Student: The target has an arginine on an exposed strand, followed directly by two tryptophans. It is a DUF234 domain-containing protein from Eubacteriales, possibly just one domain of it.

Target sequence: MWELNAKGRLPFCFDKVGRWWNNNTEIDLVAYDSTGQDILFGECKYTKEPMDIDIFYTLLEKKKAVIWNKDNRRESFIFFSINGYTERMKALAAVRNDILLCEQTL

Starting minibinder, 80 residues: QQRFLFDVDARDFGGLSDDEYEMMLSIVAYKLMARKRPERALRFFERLIRHLESSPDADRKFLRFVRREYRDLRRRYRRQ

Predicted structure:
């Protein structure tokens, strides 16, 4: 089982989860609460290299294209990596309360 | 023009636990993985189903959903 080790850390109870894209970009995971102001953006990496901070900064740029409650939303970020995370990525998540790094044990 | 491919709507279920909400996110991630790593994705679904079947409080609609997703994924990648 994928162990998120994220008890009490999910920012909201979302009602919709899926992929998002437009003509120029795509985001692996977007989740939101249709009645609230909370949105979650996520990316997955399934390669040999650990996930590094570049994916977060790319996602910060990509999420600007998501048209949902743009001026009044609370944003959070989630990442899934099959081969873990670099020390820079772990350090970033440790100092920010809006980033969740998922641990995979399967 | 943005597009949203909806994989899961939590309102379809009877009342998910916090763990089941986390499982929904994992389901989306493993469905994306199946394009590159179908065997690993299928093993995740098999383990998830066993876990839910052994959990007396598991949401029945959620278990049916996970079983359906697993069957569809196996059919698509067949030898898994």
């Amino acid at each position: 089982m994928w162990e998120l080790n994220a008890k009490g850390r999910l920012p909201f109870c979302f009602d919709k989860v899926g992929r998002w894209w437009n003509n120029n970009t795509e985001i692996d995971l977007v989740a939101y609460d249709s009645t609230g102001q909370d949105i979650l953006f996520g990316e997955c990496k399934y390669t040999k290299e650990p996930m590094d901070i570049d994916i977060f900064y790319t996602l910060l740029e990509k999420k600007k294209a998501v048209i949902w409650n743009k001026d009044n939303r609370r944003e959070s970020f989630i990442f899934f990596s099959i081969n873990g995370y670099t020390e820079r990525m772990k350090a970033l998540a440790a100092v920010r309360n809006d980033i969740l790094l998922c641990e995979q044990t399967l | 023009q943005q597009r949203f491919l909806f994989d899961v709507d939590a309102r379809d279920f009877g009342g998910l636990s916090d763990d089941e909400y986390e499982m929904m996110l994992s389901i989306v991630a493993y469905k994306l993985m199946a394009r590159k790593r179908p065997e690993r994705a299928l093993r995740f679904f098999e383990r998830l189903i066993r876990h839910l079947e052994s959990s007396p409080d598991a949401d029945r609609k959620f278990l049916r959903f996970v079983r359906r997703e697993y069957r569809d994924l196996r059919r698509r990648y067949r030898r898994q």

How do they fit together?

Tutor: The binder's first strand pairs with the target strand carrying that arginine, R19. Its first helix lies across target F14, L29 and F80, and its second reaches the target's ends. All structures here are computed, and every verdict on binding is drawn from them, not measured.

Student: Following M24→Y, how does the binder compare with the starting design?

Tutor: It is predicted to bind far worse. Binder M24 rests against target F14, and with tyrosine no reliable binding arrangement emerges. The rigid ring may not fit where a flexible chain does. We keep the starting design.

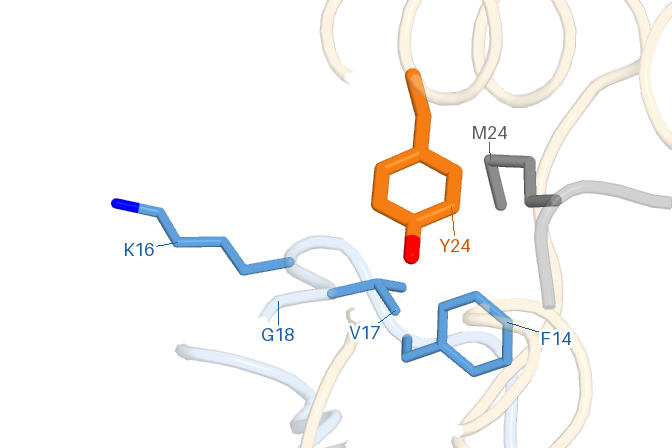
M24→Y, laid onto the earlier pose near target F14 and V17, with the old side chain gray, the new one orange and target residues blue. In every panel, a dashed line is a polar contact in that particular model; a bond that most other predictions lack is treated as absent in the text.

Student: I need a binder at least as good as the start. Does A10→L clear that bar?

Tutor: Yes, its predicted binding is better. Binder position 10 keeps its backbone hydrogen bond to target D15, and leucine also reaches target F14. Covering that ring with a greasy side chain probably explains the gain. This becomes the best design so far.

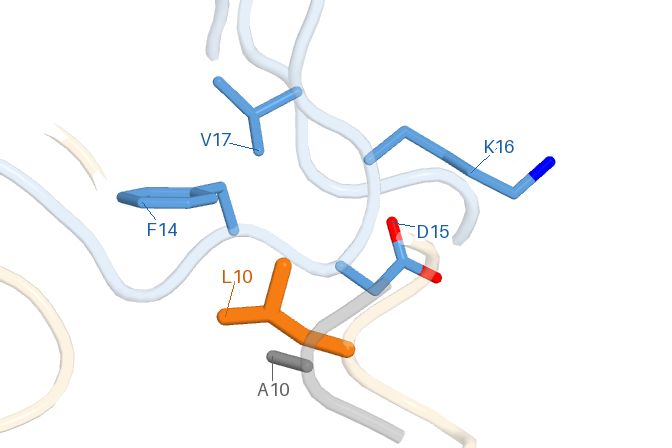
A10→L beside target F14 and D15.

Student: Does L10→F/R11→K/L25→I/R40→M weaken or strengthen the grip?

Tutor: It weakens the predicted grip, so we drop it. Binder F10 adds target V17, and M40 still touches target I82. But K11 loses the arginine's salt bridge to target D15, and I25, branched near the backbone, no longer reaches target L40. Either loss could matter.

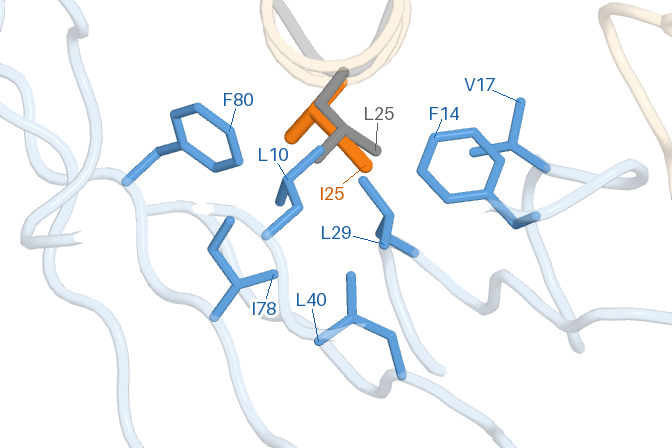
L25→I among target F14, L29 and L40.

Student: Does Y21→W/M23→Q/M24→Q/R40→Y improve on the best design so far?

Tutor: No, predicted binding declines steeply, with no trustworthy pose, and none of it is kept. Binder Y21, M23 and M24 normally cover hydrophobic target residues, including F14 and W2, which polar glutamines would probably suit poorly. Position 24 has changed in both collapses, though here the other substitutions may share the blame.

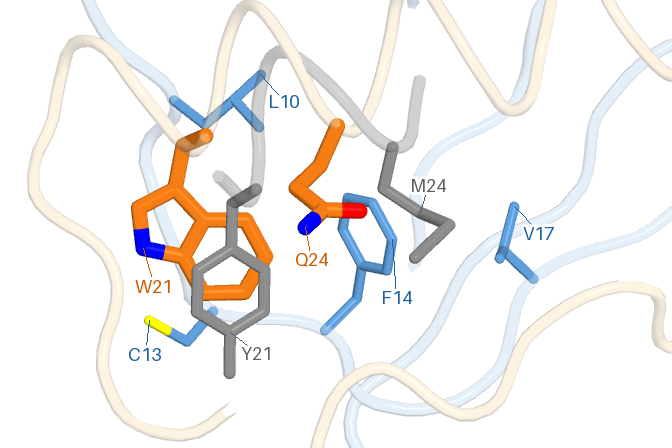
Y21→W and M24→Q near target C13, F14 and V17.

Student: How does the next round, R3→H/E22→L/I27→V/Y30→W, compare?

Tutor: It is modelled to bind better, and all four carry forward. Binder L22 meets target L4 and L10 as the glutamate did, but without setting a charge against them. W30 gains target I82, H3 keeps the pairing with target W21, and V27 makes no lasting contact. A better hydrophobic match is plausible, but no substitution is isolated.

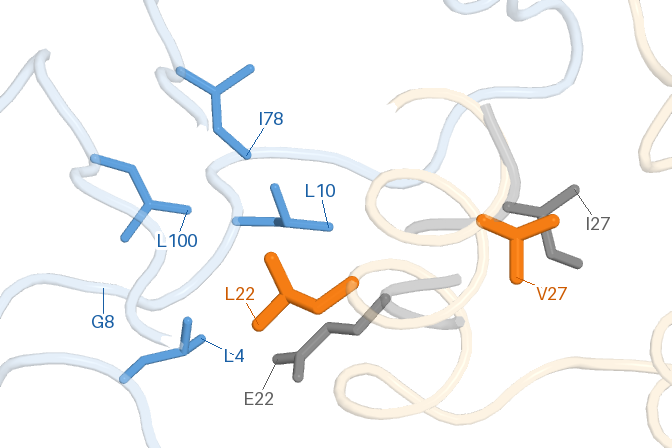
E22→L and I27→V, with target L4 and L10.

Student: Does A29→V/L32→Q/L48→Y at least match that?

Tutor: No, it falls far short in the prediction and is discarded. Binder V29 adds target C44 but may crowd the spot beside target F80. Q32 trades packing on target D28 for a hydrogen bond to its backbone, and Y48 touches target M1 instead of W2. Binder L25 also loses target L40, suggesting the helix sits differently.

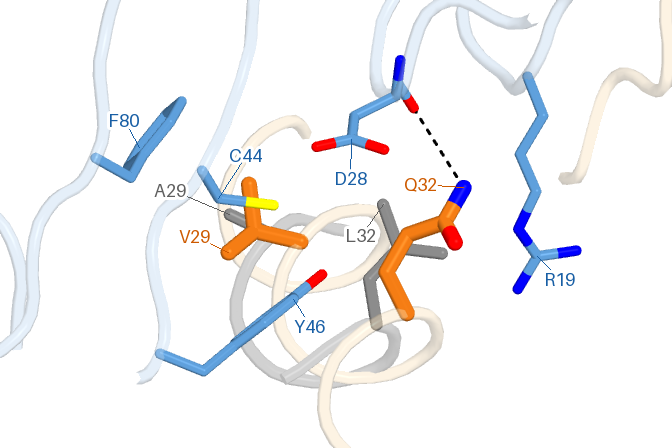
A29→V and L32→Q near target R19, D28, C44 and F80.

Student: What does Q2→P/L5→Y/L10→R do to the grip?

Tutor: The computed grip is much weaker, so we leave these behind. Binder Q2 hydrogen-bonds to target W20 and the backbone of I67, and proline can do neither. R10 gives up packing on target F14, bonding to its backbone instead. Y5 adds packing on target R19, evidently not enough to compensate.

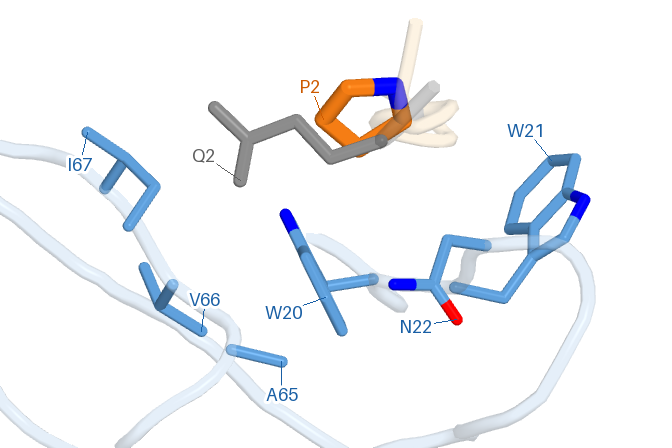
Q2→P beside target W20 and I67.

Student: Is binding improved by L5→E alone?

Tutor: No, predicted binding is on a par. Binder E5 keeps the backbone pairing with target R19 and the packing on W21, and adds a salt bridge to R19. An exposed ion pair may barely repay the cost of shedding water. Leucine stays for now.

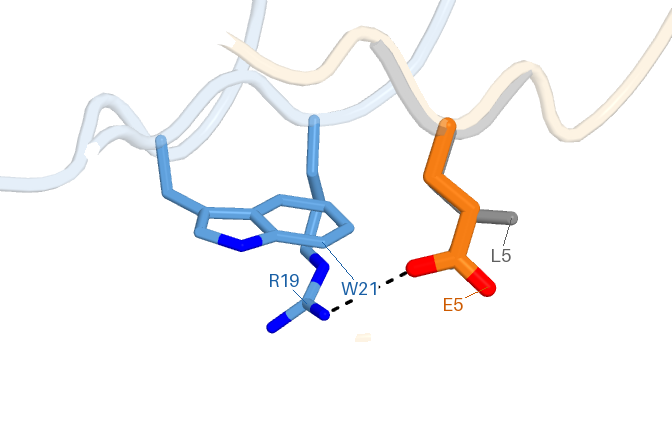
L5→E beside target R19 and W21.

Student: How does the binder fare following F4→Y?

Tutor: It is expected to bind worse, so phenylalanine stays. Binder Y4 still lies against target W20 and Y32 and adds V30, so its contacts don't explain the decline. Perhaps the hydroxyl enters a hydrophobic spot without finding a partner.

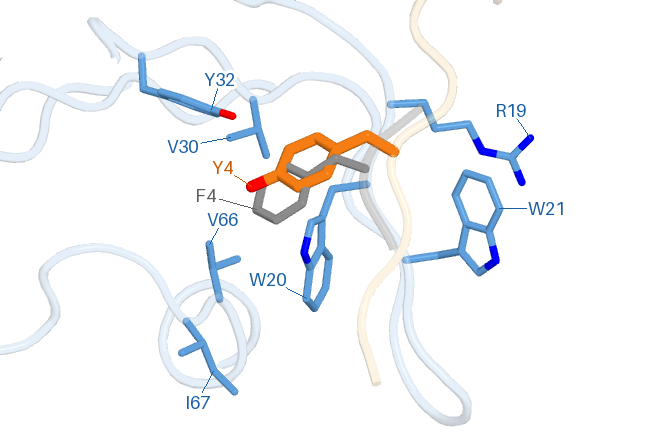
F4→Y among target W20, V30 and Y32.

Student: Does R37→A hold up against the best design so far?

Tutor: Yes, it roughly matches it in the prediction, though it isn't adopted. Binder R37 hydrogen-bonds to the backbone of target Y46 and leans on I82, whereas alanine only grazes I82. Those loop contacts apparently contribute little.

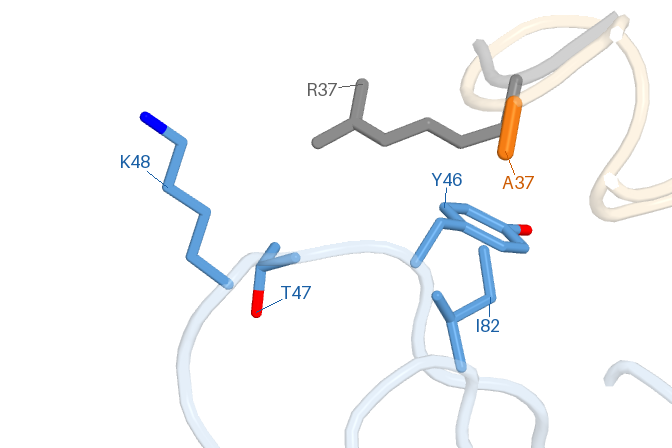
R37→A near target Y46 and I82.

Student: Is the grip stronger or weaker with D7→V/R11→E/L22→R/L25→M?

Tutor: Far weaker, as modelled, and we drop the set. Binder E11 puts a negative charge beside target D15, replacing attraction with likely repulsion. R22 loses target L4, and M25 gives up target L10 and L40 while reaching I78. V7 keeps its backbone pairing, so the other three are likelier causes.

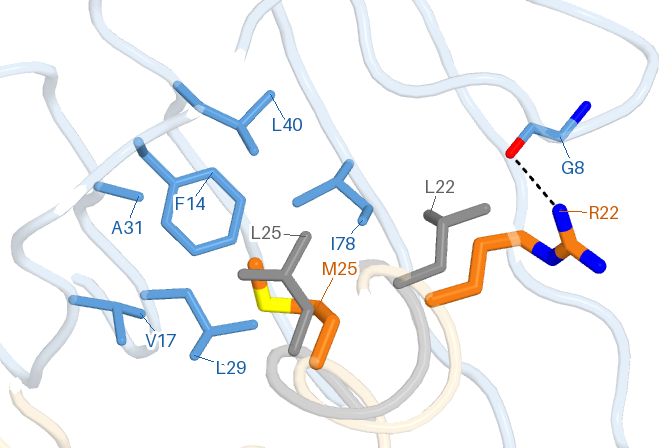
L22→R and L25→M, with target G8, F14, L29, L40 and I78.

Student: Does D9→P/R11→K/S26→E improve binding?

Tutor: No, the prediction is about level, and the best design so far stands. Binder P9 and K11 lose the salt bridges to target K16 and D15, and some nearby backbone pairing goes too. Meanwhile E26 settles against target F80 and C102, and binder D18 pairs with target R9. Gains may offset losses, or those bridges may matter little.

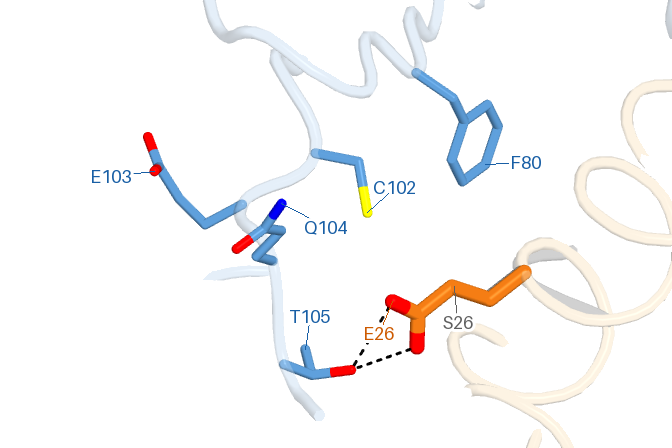
S26→E beside target F80 and C102.

Student: How does L10→F/R11→K/D18→L compare?

Tutor: It is computed to bind worse and is set aside. Binder F10 reaches target V17 but loses the backbone bond to D15, K11 has no lasting partner, and L18 only brushes the target. Since R11→K is tolerated in the previous round, suspicion falls on the bulky phenylalanine, without proof.

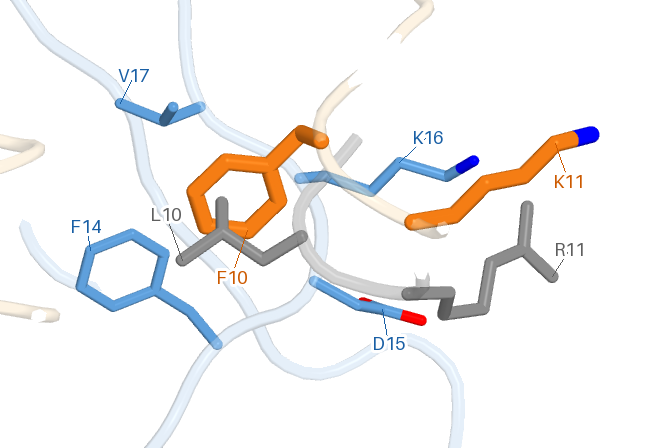
L10→F and R11→K near target F14, D15 and V17.

Student: Does S26→F/M33→I/R37→K/L48→K clear the bar?

Tutor: No, its predicted binding falls well short, so nothing carries forward. Binder M33 spans target C44, Y46 and I82, while the shorter isoleucine keeps only Y46. K48 leaves target W2, although F26 gains it. K37 loses the backbone bond to target Y46, but alanine does so harmlessly, making positions 33 and 48 stronger suspects.

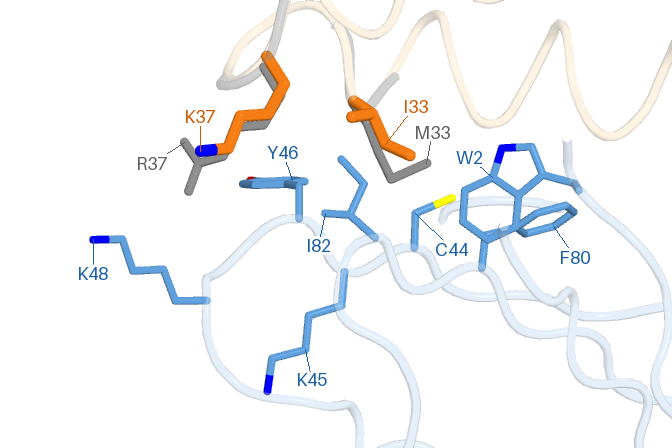
M33→I and R37→K near target C44, Y46 and I82.

Student: Does L5→E/F6→L/D7→E/W30→Y loosen or tighten the grip?

Tutor: It tightens the predicted grip and becomes the best design so far. Binder E5 and E7 both form salt bridges with target R19. The smaller L6 keeps only target K16, while binder F4 shifts from target W20 onto K16, V17 and G18. Y30 makes only glancing contact. Since L5→E alone is neutral, the gain presumably needs the longer acid at 7, the repacking or some combination.

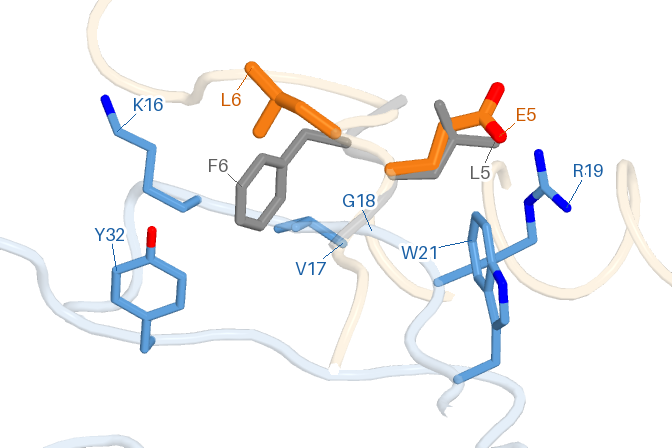
L5→E and F6→L along target K16, V17, R19 and W21.

Student: Is E5→R/K36→R/L48→F an improvement on that?

Tutor: No, modelled binding drops sharply, and we reject it. Binder R5 sets a positive charge beside target R19, where there was a salt bridge. F48 loses target W2, as every replacement of L48 so far does. R36 adds a hydrogen bond to target Y46, while binder R37 lets go of it. Repulsion is a likely contributor, but isn't isolated.

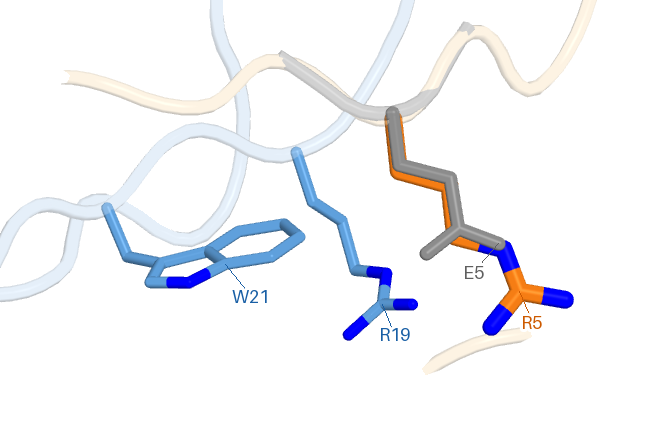
E5→R beside target R19 and W21.

Student: Following V8→L/D9→N/L10→Y/M33→V, where does the binder stand?

Tutor: It is predicted to bind much worse, and none is retained. Binder V33 loses target C44, as isoleucine does. N9 gives up the salt bridge to target K16, and binder E7 loses its own to R19. L8 keeps its contacts, while Y10 trades target V17 for F14. Short, branched residues at 33 and rings at 10 again accompany a decline.

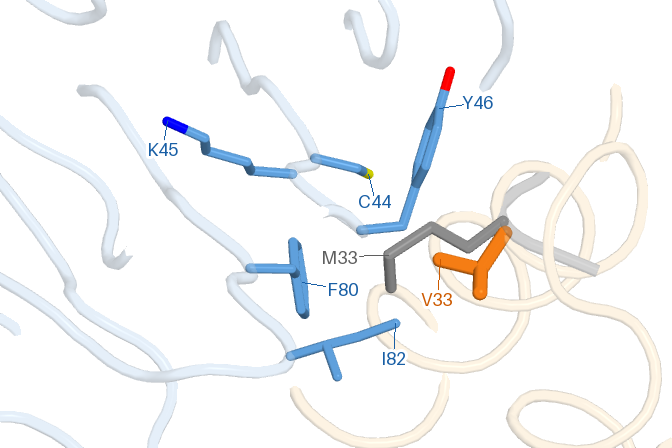
M33→V near target C44, Y46 and I82.

Student: Is Y21→A/M23→Y/S54→A at least as good as the best design so far?

Tutor: Yes, it surpasses it in predicted binding and is carried forward. Binder A21 touches target F14 where tyrosine touched F12, and Y23 lies on target W2 where methionine met L4. Binder L10 regains target F14, and binder D18 hydrogen-bonds to the backbone of target L10. A54 stays clear of the target. Less bulk at 21 may let the helix settle, though the credit can't be divided.

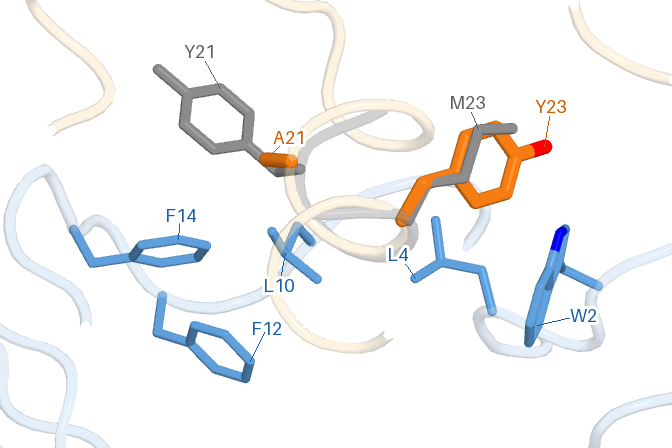
Y21→A and M23→Y near target W2, L4, F12 and F14.

Student: Does L22→V/Y30→W/F44→M strengthen or weaken the grip?

Tutor: It weakens it in the prediction, so it is not kept. Binder M44 moves to target Q104, abandoning the phenylalanine's contact with W2, and binder M33 loses target C44. V22 still touches target L4 and adds L10, and W30 hydrogen-bonds to Q104. The lost aromatic packing is a reasonable suspect.

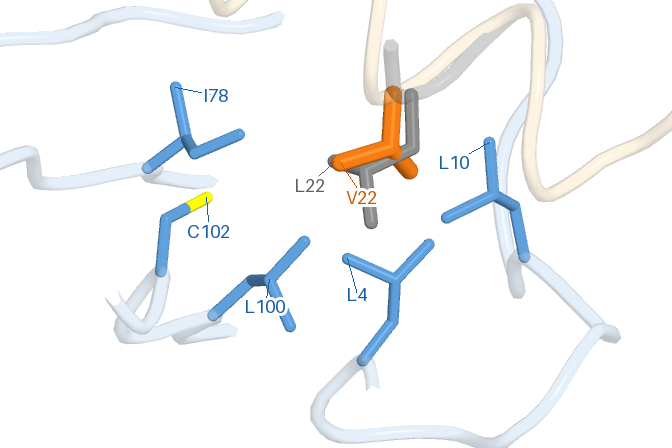
L22→V near target L4 and L10.

Student: Which design is best overall, and what does this target want?

Tutor: The one from the Y21→A/M23→Y/S54→A round, with a confidently modelled interface and far better predicted binding than the start.

Its sequence: QQHFELEVDLRDFGGLSDDEALYMLSVVAYKLMARKRPERALRFFERLIRHLEASPDADRKFLRFVRREYRDLRRRYRRQ

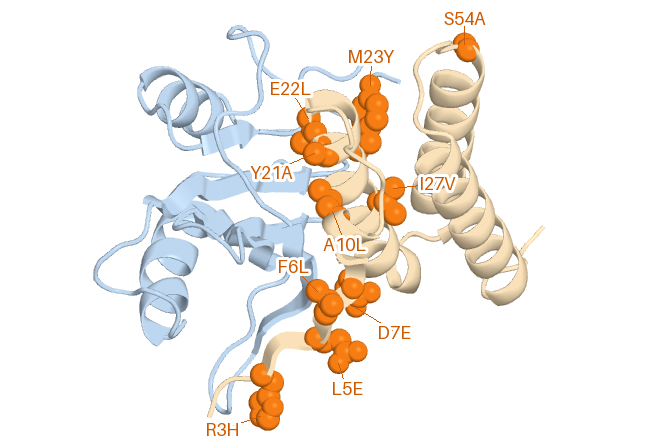
The final complex, target pale blue and binder pale orange, with side chains that differ from the start as orange spheres.

Tutor: The predictions favor a binder strand paired with target V17, R19 and W21, with Q2 hydrogen-bonding at one end and acids at 5 and 7 facing R19. Single substitutions support phenylalanine over tyrosine at binder position 4, leucine over alanine at 10 beside target F14, and methionine over tyrosine at 24. The arginine at 37 appears dispensable.

Grouped substitutions suggest, less firmly, a small residue at binder position 21, leucine at 22 against target L4, and leucine at 25 reaching target L29 and L40. They also favor alanine at 29 by target F80, methionine at 33 spanning target C44, Y46 and I82, aromatic rings at 23 and 44 against target W2, and keeping leucine at 48.

The predictions count against a positive charge facing target R19 or a negative one facing D15, rings or arginine at binder position 10, polar replacements along the helix's hydrophobic face, and short, branched side chains at 33.